The target, a Fur family transcriptional regulator from a Thermoprotei archaeon: MKKLQLALRACKGRLWNEAIRFLRQNFEFIPTQFVHVVMEKGGSFHTAQRYLYIAKQLGLVKVVRRRGRLPIYRSELYCDTSDRLNAFTAQTRRIVGVCPEHGELTREEVFEDEVRGIRLLKCIYCGSIVRRMIDI

The starting design, a 63-residue minibinder: QIQFSDRSVAIYNEIQETAYKILDKILEEFPDVDEKIIEEAEKLLDELFKIVERILKEEQRRQ

Predicted structure:
Amino acid sequence: MKKLQLALRACKGRLWNEAIRFLRQNFEFIPTQFVHVVMEKGGSFHTAQRYLYIAKQLGLVKVVRRRGRLPIYRSELYCDTSDRLNAFTAQTRRIVGVCPEHGELTREEVFEDEVRGIRLLKCIYCGSIVRRMIDI
Amino acid sequence: QIQFSDRSVAIYNEIQETAYKILDKILEEFPDVDEKIIEEAEKLLDELFKIVERILKEEQRRQ
Repeated sequence: MKKLQLALRACKGRLWNEAIRFLRQNFEFIPTQFVHVVMEKGGSFHTAQRYLYIAKQLGLVKVVRRRGRLPIYRSELYCDTSDRLNAFTAQTRRIVGVCPEHGELTREEVFEDEVRGIRLLKCIYCGSIVRRMIDI
Repeated sequence: QIQFSDRSVAIYNEIQETAYKILDKILEEFPDVDEKIIEEAEKLLDELFKIVERILKEEQRRQ
């Protein structure tokens, strides 16, 4: 408990946000998929495994079945409702832009700022100008 | 970049979870433990996990 609280304070910044993005995009996954995404973004194997452990302790992922010793995780951050219906009705948790420092951002992670009559989308974490996502 | 096999990732995860469960139980039994002692235990666990990672890398290379 006390160790987990201390570990939660270390879970911020770009690598953690990349791990969260993976969880938003993948309904089910094996640990290797999560670990390799974090490592591809510059994390160590140890850091990636620590992030998976913390995500499990926070309830962001759950083991839903096993194949032998291999756990299959479900992401509790995945929008598992029909993506088409969600695209039309309530999109506060969908990605609206990309921060150069923090990656893909939801509507809650951006704010609009108006500079000389131009509306700019900015990251709440660093204030960098956010590139809007193209709707497809 | 070194890719770890599904087996290696799962083994590391099990070891890590077990170590943290043991630590949590110890801290539950001794709630007044000095934070410096907790910090030293965490450092030892980190060293253990580095050793586990090295062993897993070597096992993969032989396969």

The binder begins with a short loop, followed by two helices. The loop lies along the target's His36, Met39 and Phe45. The first helix runs from the target's Pro31 and Thr32 past Gln49 to Tyr53 and Lys56, with Arg69 to one side, and the second reaches the target's Phe45 and His46. All structures and outcomes here come from comparing computed models, and none is measured. Each variant is built on the template, meaning the best design so far, and judged against it.

Is Q16K+E53K a predicted gain in affinity? The binder's Gln16 rests against the target's Gln49, and its Glu53 against the target's Phe45. No, predicted affinity falls, and the template stays. The variant finds no reliable binding position. Added positive charge may suit this lysine- and arginine-rich target poorly, though neither edit is isolated.

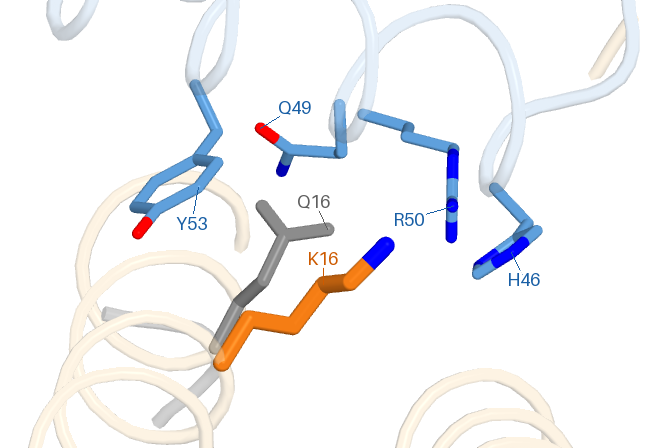
Q16K, overlaid on the template's pose near the target's His46, Gln49, Arg50 and Tyr53, with the old side chain gray, the new one orange and target residues blue. Only one of the repeated predictions is pictured each time, with dashes for its possible hydrogen bonds; the text goes by what most predictions agree on, which may be fewer bonds.

What is the call on F4Y+D24E: keep, cut or indifferent? The binder's Phe4 lies against the target's Met39 and Phe45, with a backbone hydrogen bond to His36, while binder Asp24 grazes the target's Lys3 and Tyr53. Keep; predicted binding improves, and this becomes the template. Tyr4 retains the same partners, and Glu24 only brushes the target's Tyr53 and Gln57. The binder's Asp6 and Ala10 newly meet the target's Leu70 and Arg69, respectively, so a subtle reseating may be responsible.

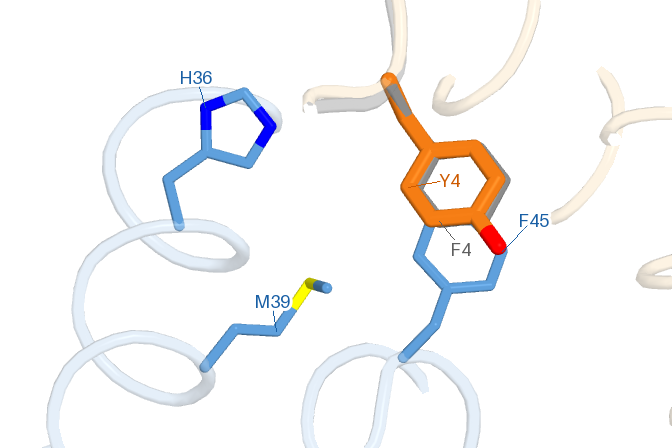
F4Y beside the target's His36, Met39 and Phe45.

Does Y12N+E42Y give better predicted affinity than the template has? The binder's Tyr12 leans on the target's Phe45 and Gln49 and hydrogen-bonds to His46; binder Glu42 has no lasting partner. No, poorer, so both edits are dropped. The model cannot place the variant with confidence. Asparagine probably lacks the ring's surface and reach, although Tyr42 may share the blame.

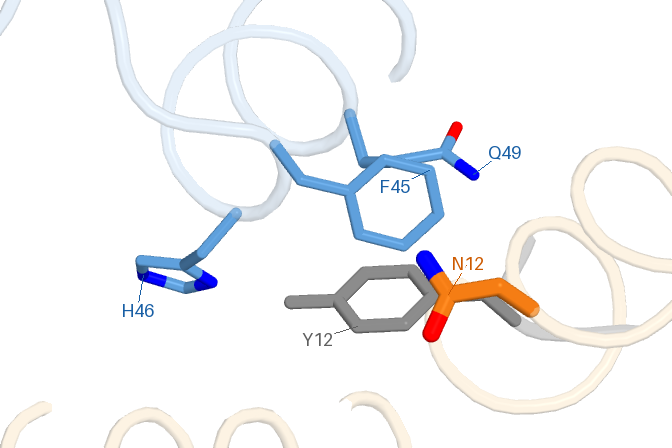
Y12N beside the target's Phe45, His46 and Gln49.

Is Q16T+E42Y+E53W expected to raise affinity? The binder's Gln16 meets the target's Gln49, its Glu53 meets the target's Phe45, and its Glu42 is free. No, predicted affinity drops sharply, and the template stands. No dependable complex emerges. Threonine may be too short, or either new ring too bulky.

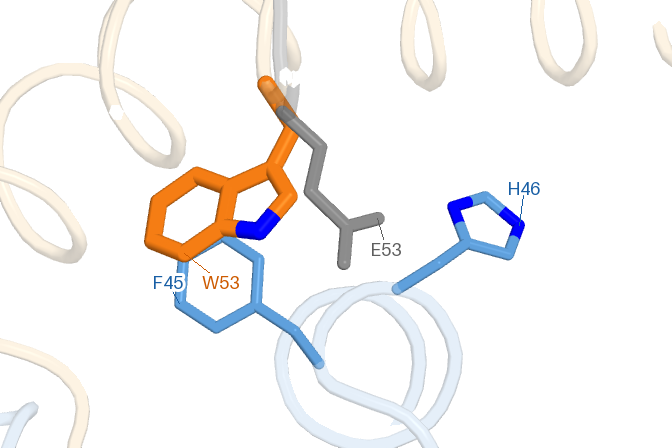
E53W, overlaid on the template's pose near the target's Phe45 and His46.

Keep, cut or indifferent for N13M+A19L? The binder's Asn13 skims the target's Gln49 and Tyr73, and its Ala19 makes no regular contact. Keep; modelled binding improves, giving a new template. Met13 settles against the target's Pro31, Leu52 and Tyr73, a nonpolar patch that plausibly suits a long, flexible, greasy side chain. Leu19 stays off the interface. The binder's Gln16 also gains a hydrogen bond to the backbone of target Gln49, and its Leu56 reaches target Phe45.

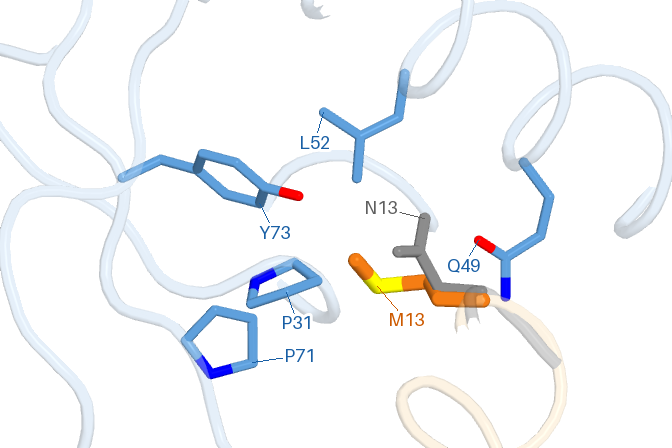
N13M among the target's Pro31, Gln49, Leu52, Pro71 and Tyr73.

Does Y4P+D6E beat the template in predicted affinity? The binder's Tyr4 engages the target's His36, Met39 and Phe45, while its Asp6 hydrogen-bonds to the target's Thr32 and touches Leu70. No, it is poorer and is set aside. Pro4 keeps the old partners, but Glu6 merely rests on target Thr32, without the hydrogen bond or Leu70. The backbone bond from binder Gln16 to target Gln49 also goes. These losses may outweigh small gains elsewhere.

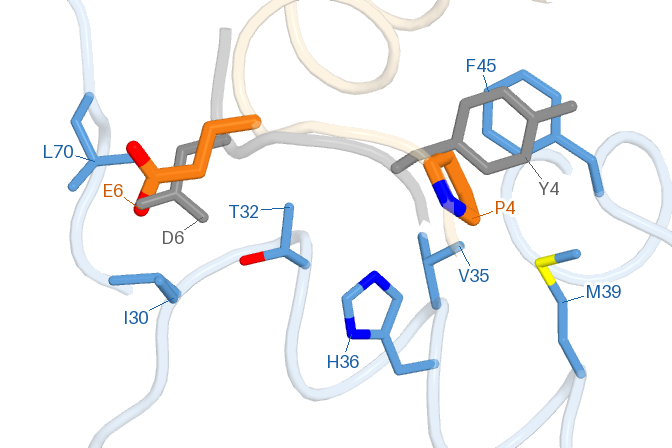
Y4P+D6E near the target's Thr32, His36, Met39, Phe45 and Leu70.

Is I11Q+Y20L a predicted gain in affinity? The binder's Ile11 only grazes the target's Arg69, and its Tyr20 lies against the target's Tyr53. No, predicted affinity falls steeply, and neither edit is retained. The binding position becomes uncertain. Losing the contact between aromatic residues is a likely cause, though Gln11 is not tested separately.

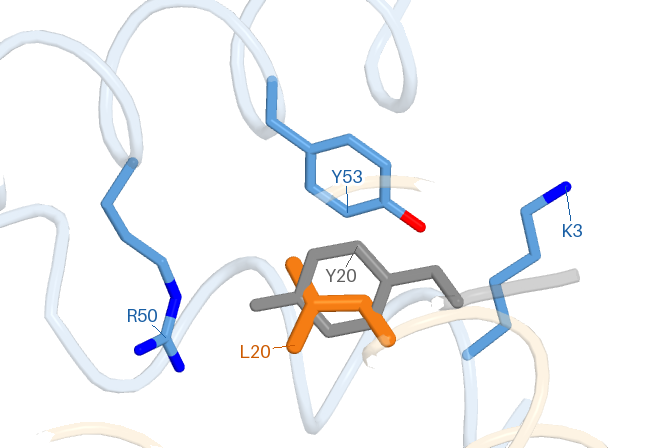
Y20L near the target's Lys3, Arg50 and Tyr53.

What is the call on D6E+E42M? The binder's Asp6 bonds to the target's Thr32 and touches Leu70, and its Glu42 has no stable contact. Indifferent; predicted binding is about flat, so the template stays. Glu6 holds both partners this time and adds target Ile30, while Met42 finds the target's Leu4 and Leu8. The contacts do not explain why this brings no gain.

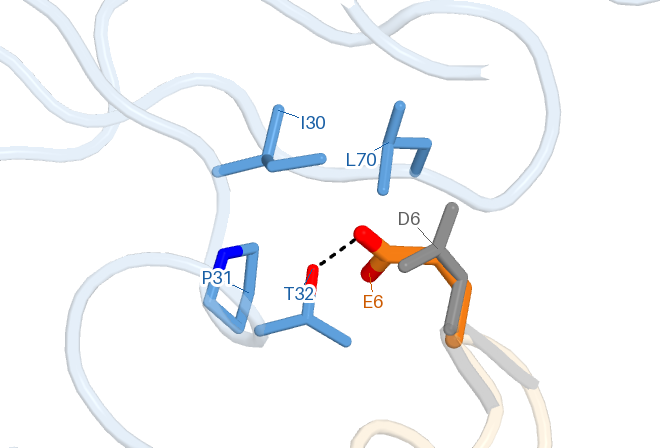
D6E beside the target's Ile30, Pro31, Thr32 and Leu70.

Does V9T improve on the template's predicted affinity? The binder's Val9 nestles among the target's Pro31, Thr32 and Phe45, with a backbone hydrogen bond to Gln49. No, it is poorer, and valine remains. Thr9 keeps all but target Phe45, which binder Leu56 also loses. The two side chains are nearly the same shape, so the likely cost is a hydroxyl in largely nonpolar surroundings.

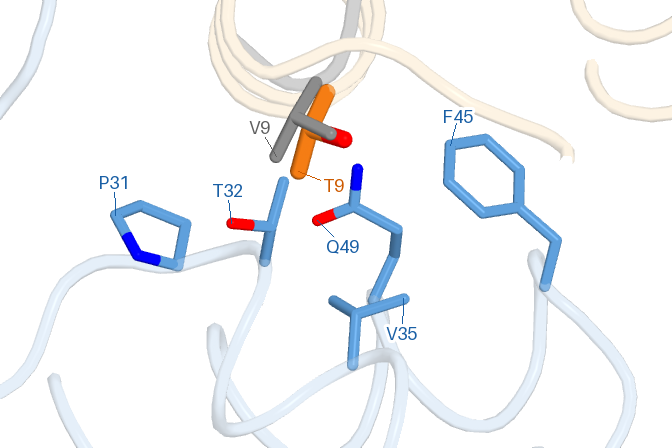
V9T among the target's Pro31, Thr32, Val35, Phe45 and Gln49, with the old binder overlaid on the new pose.

Is Q3M+D6S+E24Y expected to raise affinity? The binder's Gln3 hydrogen-bonds to the target's His36, its Asp6 engages the target's Thr32 and Leu70, and its Glu24 brushes the target's Tyr53. No, predicted affinity declines, and the variant is discarded. Met3 touches target His36 without bonding, and Ser6 keeps target Thr32 but loses Leu70. Tyr24 reaches the target's Lys3 and Leu6, apparently without making up the difference.

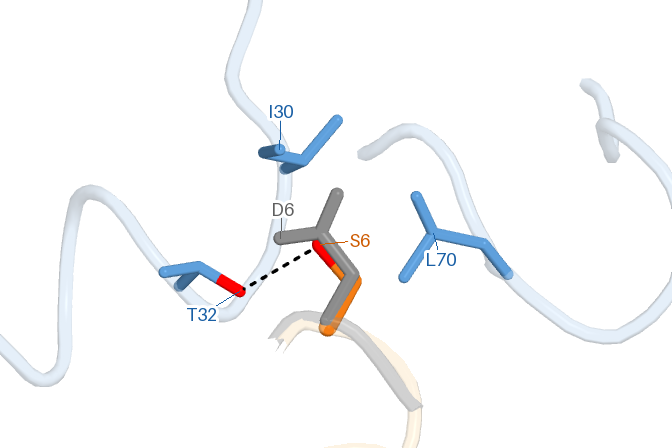
D6S beside the target's Ile30, Thr32 and Leu70.

Keep, cut or indifferent for L27I+E53A+K57E? Of these binder residues, only Glu53 has a regular partner, the target's Phe45. Keep; computed binding improves, and all three edits enter the template. Ala53 still meets that ring, Ile27 and Glu57 make no consistent contact, and binder Lys50 now reaches target His46. A methyl group may suit the ring better than a carboxylate does, but the credit cannot be divided.

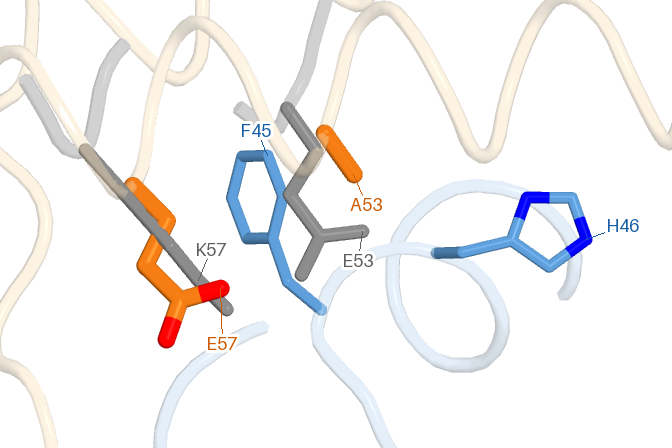
E53A+K57E near the target's Phe45 and His46.

Does I27T+A53F give better predicted affinity than the template has? The binder's Ile27 is off the interface, and its Ala53 sits against the target's Phe45. No, far poorer, so the template holds. The model yields no trustworthy arrangement. Like lysine and tryptophan before it, phenylalanine may crowd position 53, while Thr27 could weaken the binder's own fold.

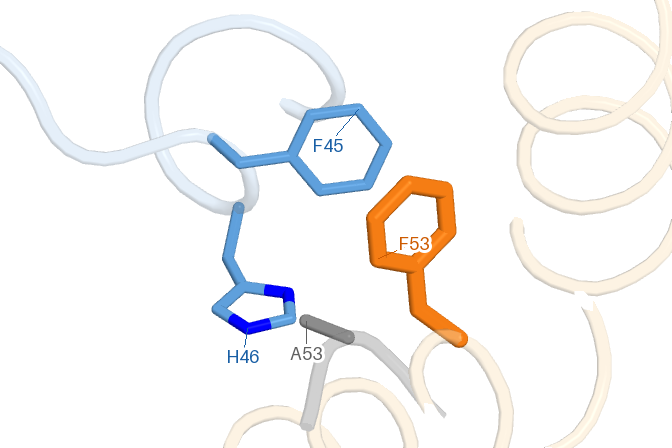
A53F beside the target's Phe45 and His46.

Is Y4F+M13N a predicted gain in affinity? The binder's Tyr4 engages the target's His36, Met39 and Phe45, and its Met13 covers the target's Pro31, Leu52 and Tyr73. No, restoring these starting residues reduces predicted affinity, and they are not adopted. Phe4 keeps the same contacts, whereas Asn13 again just skims the target's Gln49 and Tyr73. The uncovered nonpolar patch is the likelier cause.

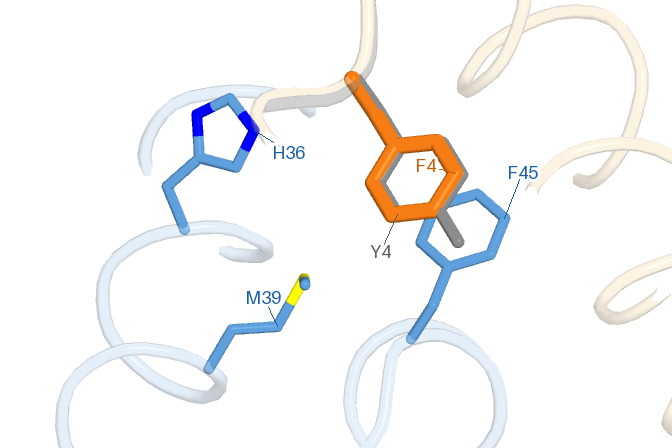
Y4F beside the target's His36, Met39 and Phe45.

What is the call on I2V+Y4N? The binder's Ile2 lightly touches the target's His36 and Met39, and its Tyr4 bonds to target His36 through the backbone while covering Met39 and Phe45. Cut; predicted binding is much worse. No convincing complex forms. A polar amide is probably a poor cover for methionine and phenylalanine, though Val2 may contribute.

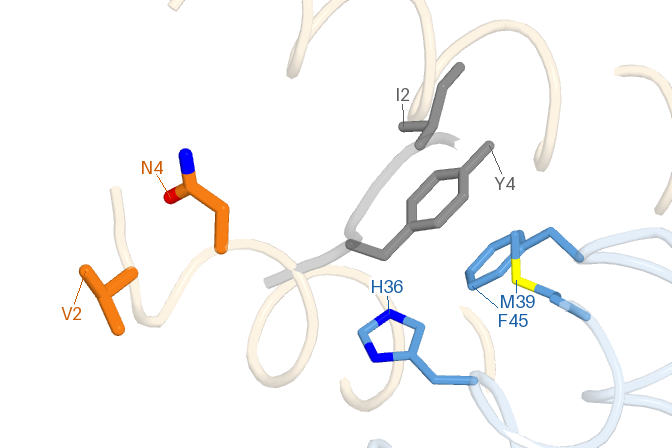
I2V+Y4N, overlaid on the template's pose near the target's His36, Met39 and Phe45.

Does Q16N beat the template in predicted affinity? The binder's Gln16 now lies against the target's Tyr53. No, it is far poorer, and glutamine stays. Removing a single methylene leaves the binder without a well-defined position. The amide is unchanged, which suggests that glutamine's reach and geometry matter.

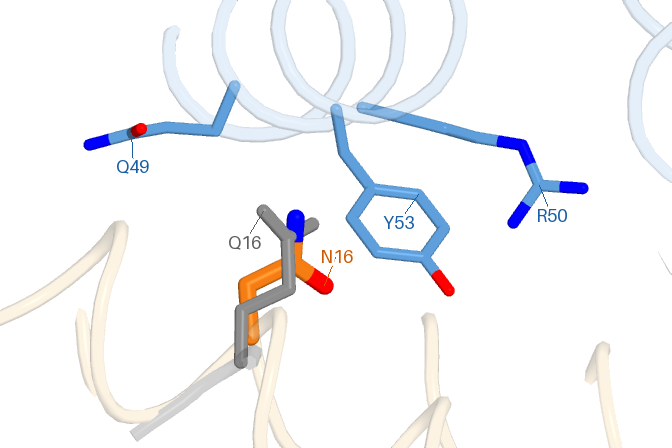
Q16N near the target's Gln49, Arg50 and Tyr53.

Is Y4P, on its own, expected to raise affinity? The binder's Tyr4 still covers the target's Met39 and Phe45, with its backbone bonded to His36. Yes, predicted affinity improves, and this is the new template. Pro4 preserves all of that, and its nonpolar ring may also stiffen the loop. Nearby contacts shift: binder Gln1 reaches target Met39, binder Ser8 reaches target Phe45, and binder Val9 trades target Phe45 for Val35. The earlier setback with proline may reflect its pairing with D6E or the different template.

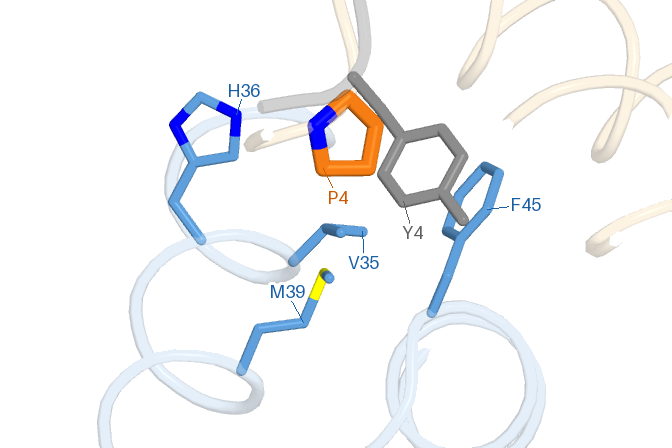
Y4P beside the target's Val35, His36, Met39 and Phe45.

Keep, cut or indifferent for Q3Y+E42M? The binder's Gln3 touches the target's His36 and hydrogen-bonds to Glu40, and its Glu42 now meets the target's Leu6. Keep; modelled binding improves, and both edits join the template. Tyr3 gives up the hydrogen bond but spreads over the target's His36 and Met39. Met42 fits against the target's Leu4, Ala7 and Leu8. Both plausibly bury nonpolar surface, though E42M brought no net gain alongside D6E and cannot be credited alone.

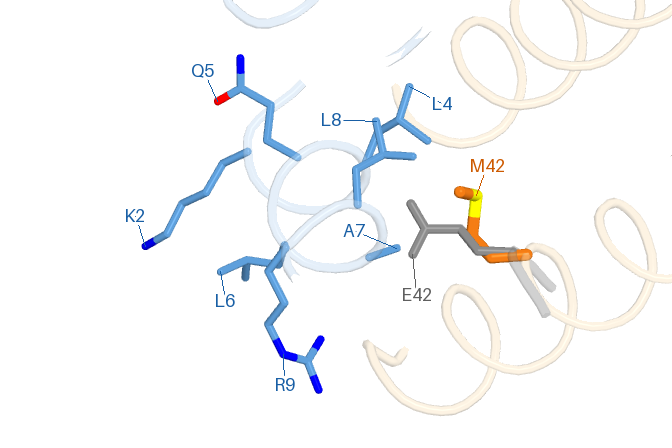
E42M near the target's Leu4, Leu6, Ala7 and Leu8.

Does Q16H+E24Q give better predicted affinity than the template has? The binder's Gln16 rests on the target's Tyr53, and its Glu24 on the target's Met1 and Leu4. No, far poorer, and the template is unchanged. His16 still meets target Tyr53, but Gln24 loses regular contact. Negative charge may help near the target's basic amino terminus, or histidine may be another poor stand-in for glutamine.

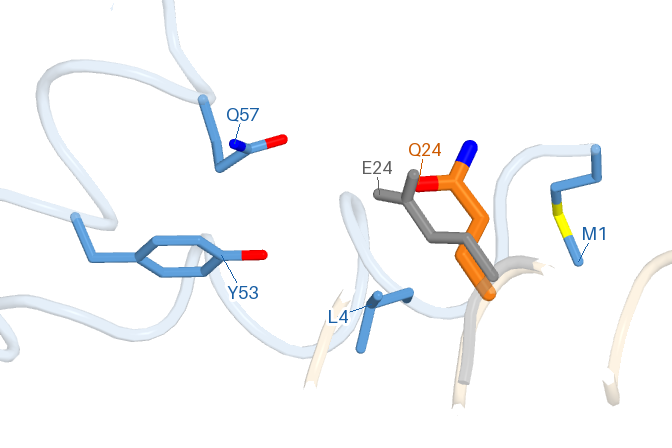
E24Q near the target's Met1, Leu4, Tyr53 and Gln57.

Is V9Y+Y20D a predicted gain in affinity? The binder's Val9 sits among the target's Pro31, Thr32 and Val35, its backbone bonded to Gln49, and binder Tyr20 lies against the target's Leu4 and Tyr53. No, predicted affinity drops sharply, and the variant is dropped. It cannot be placed reliably. Tyrosine probably overfills valine's niche, while aspartate replaces a broad ring with a small charged group.

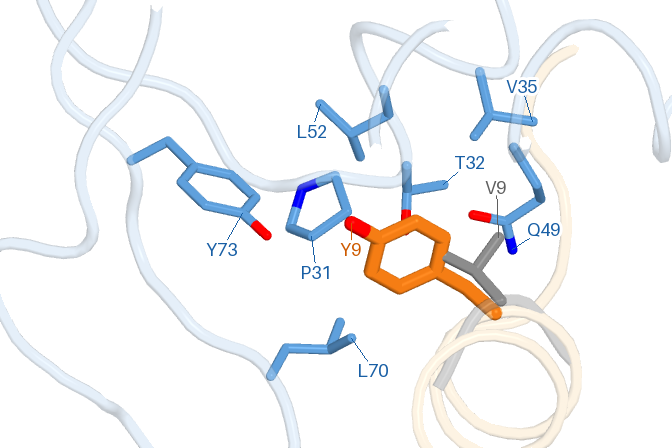
V9Y, overlaid on the template's pose near the target's Pro31, Thr32, Val35 and Gln49.

The best design carries Q3Y+F4P+N13M+A19L+D24E+L27I+E42M+E53A+K57E and is predicted to bind far better than the start: QIYPSDRSVAIYMEIQETLYKILEKIIEEFPDVDEKIIEEAMKLLDELFKIVARILEEEQRRQ

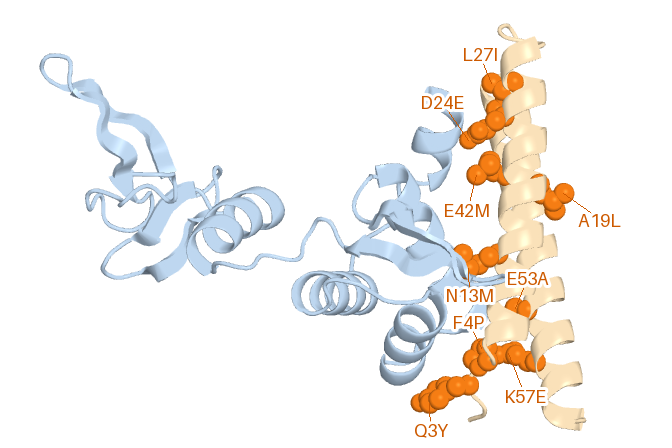
The whole final complex, with the target pale blue, the binder pale orange and side chains that differ from the start as orange spheres.

Against this target, the predictions favor nonpolar side chains of well-matched size. Proline at binder position 4 covers the target's Met39 and Phe45, with tyrosine at 3 alongside. Valine at 9 fits the target's Pro31, Thr32 and Val35, and methionine at 13 fits its Pro31, Pro71 and Tyr73. Methionine at 42 covers the target's Leu4, Ala7 and Leu8, and a small residue at 53 leaves room for its Phe45. The binder's Tyr12 and Tyr20 appear worth keeping for the target's His46 and Tyr53, respectively.

Among polar residues, the predictions favor glutamine at binder position 16, aspartate at 6 for its bond to the target's Thr32, and glutamate at 24. The binder's Glu14 and Glu17 form modelled salt bridges with the target's Arg69 and Lys56, though neither is varied. The predictions argue most directly against a hydroxyl at binder position 9 and a shorter amide at 16. On evidence from combined edits, they also discourage asparagine at 4, 12 or 13, loss of the ring at 20, tyrosine at 9 or 42, and lysine or an aromatic ring at 53.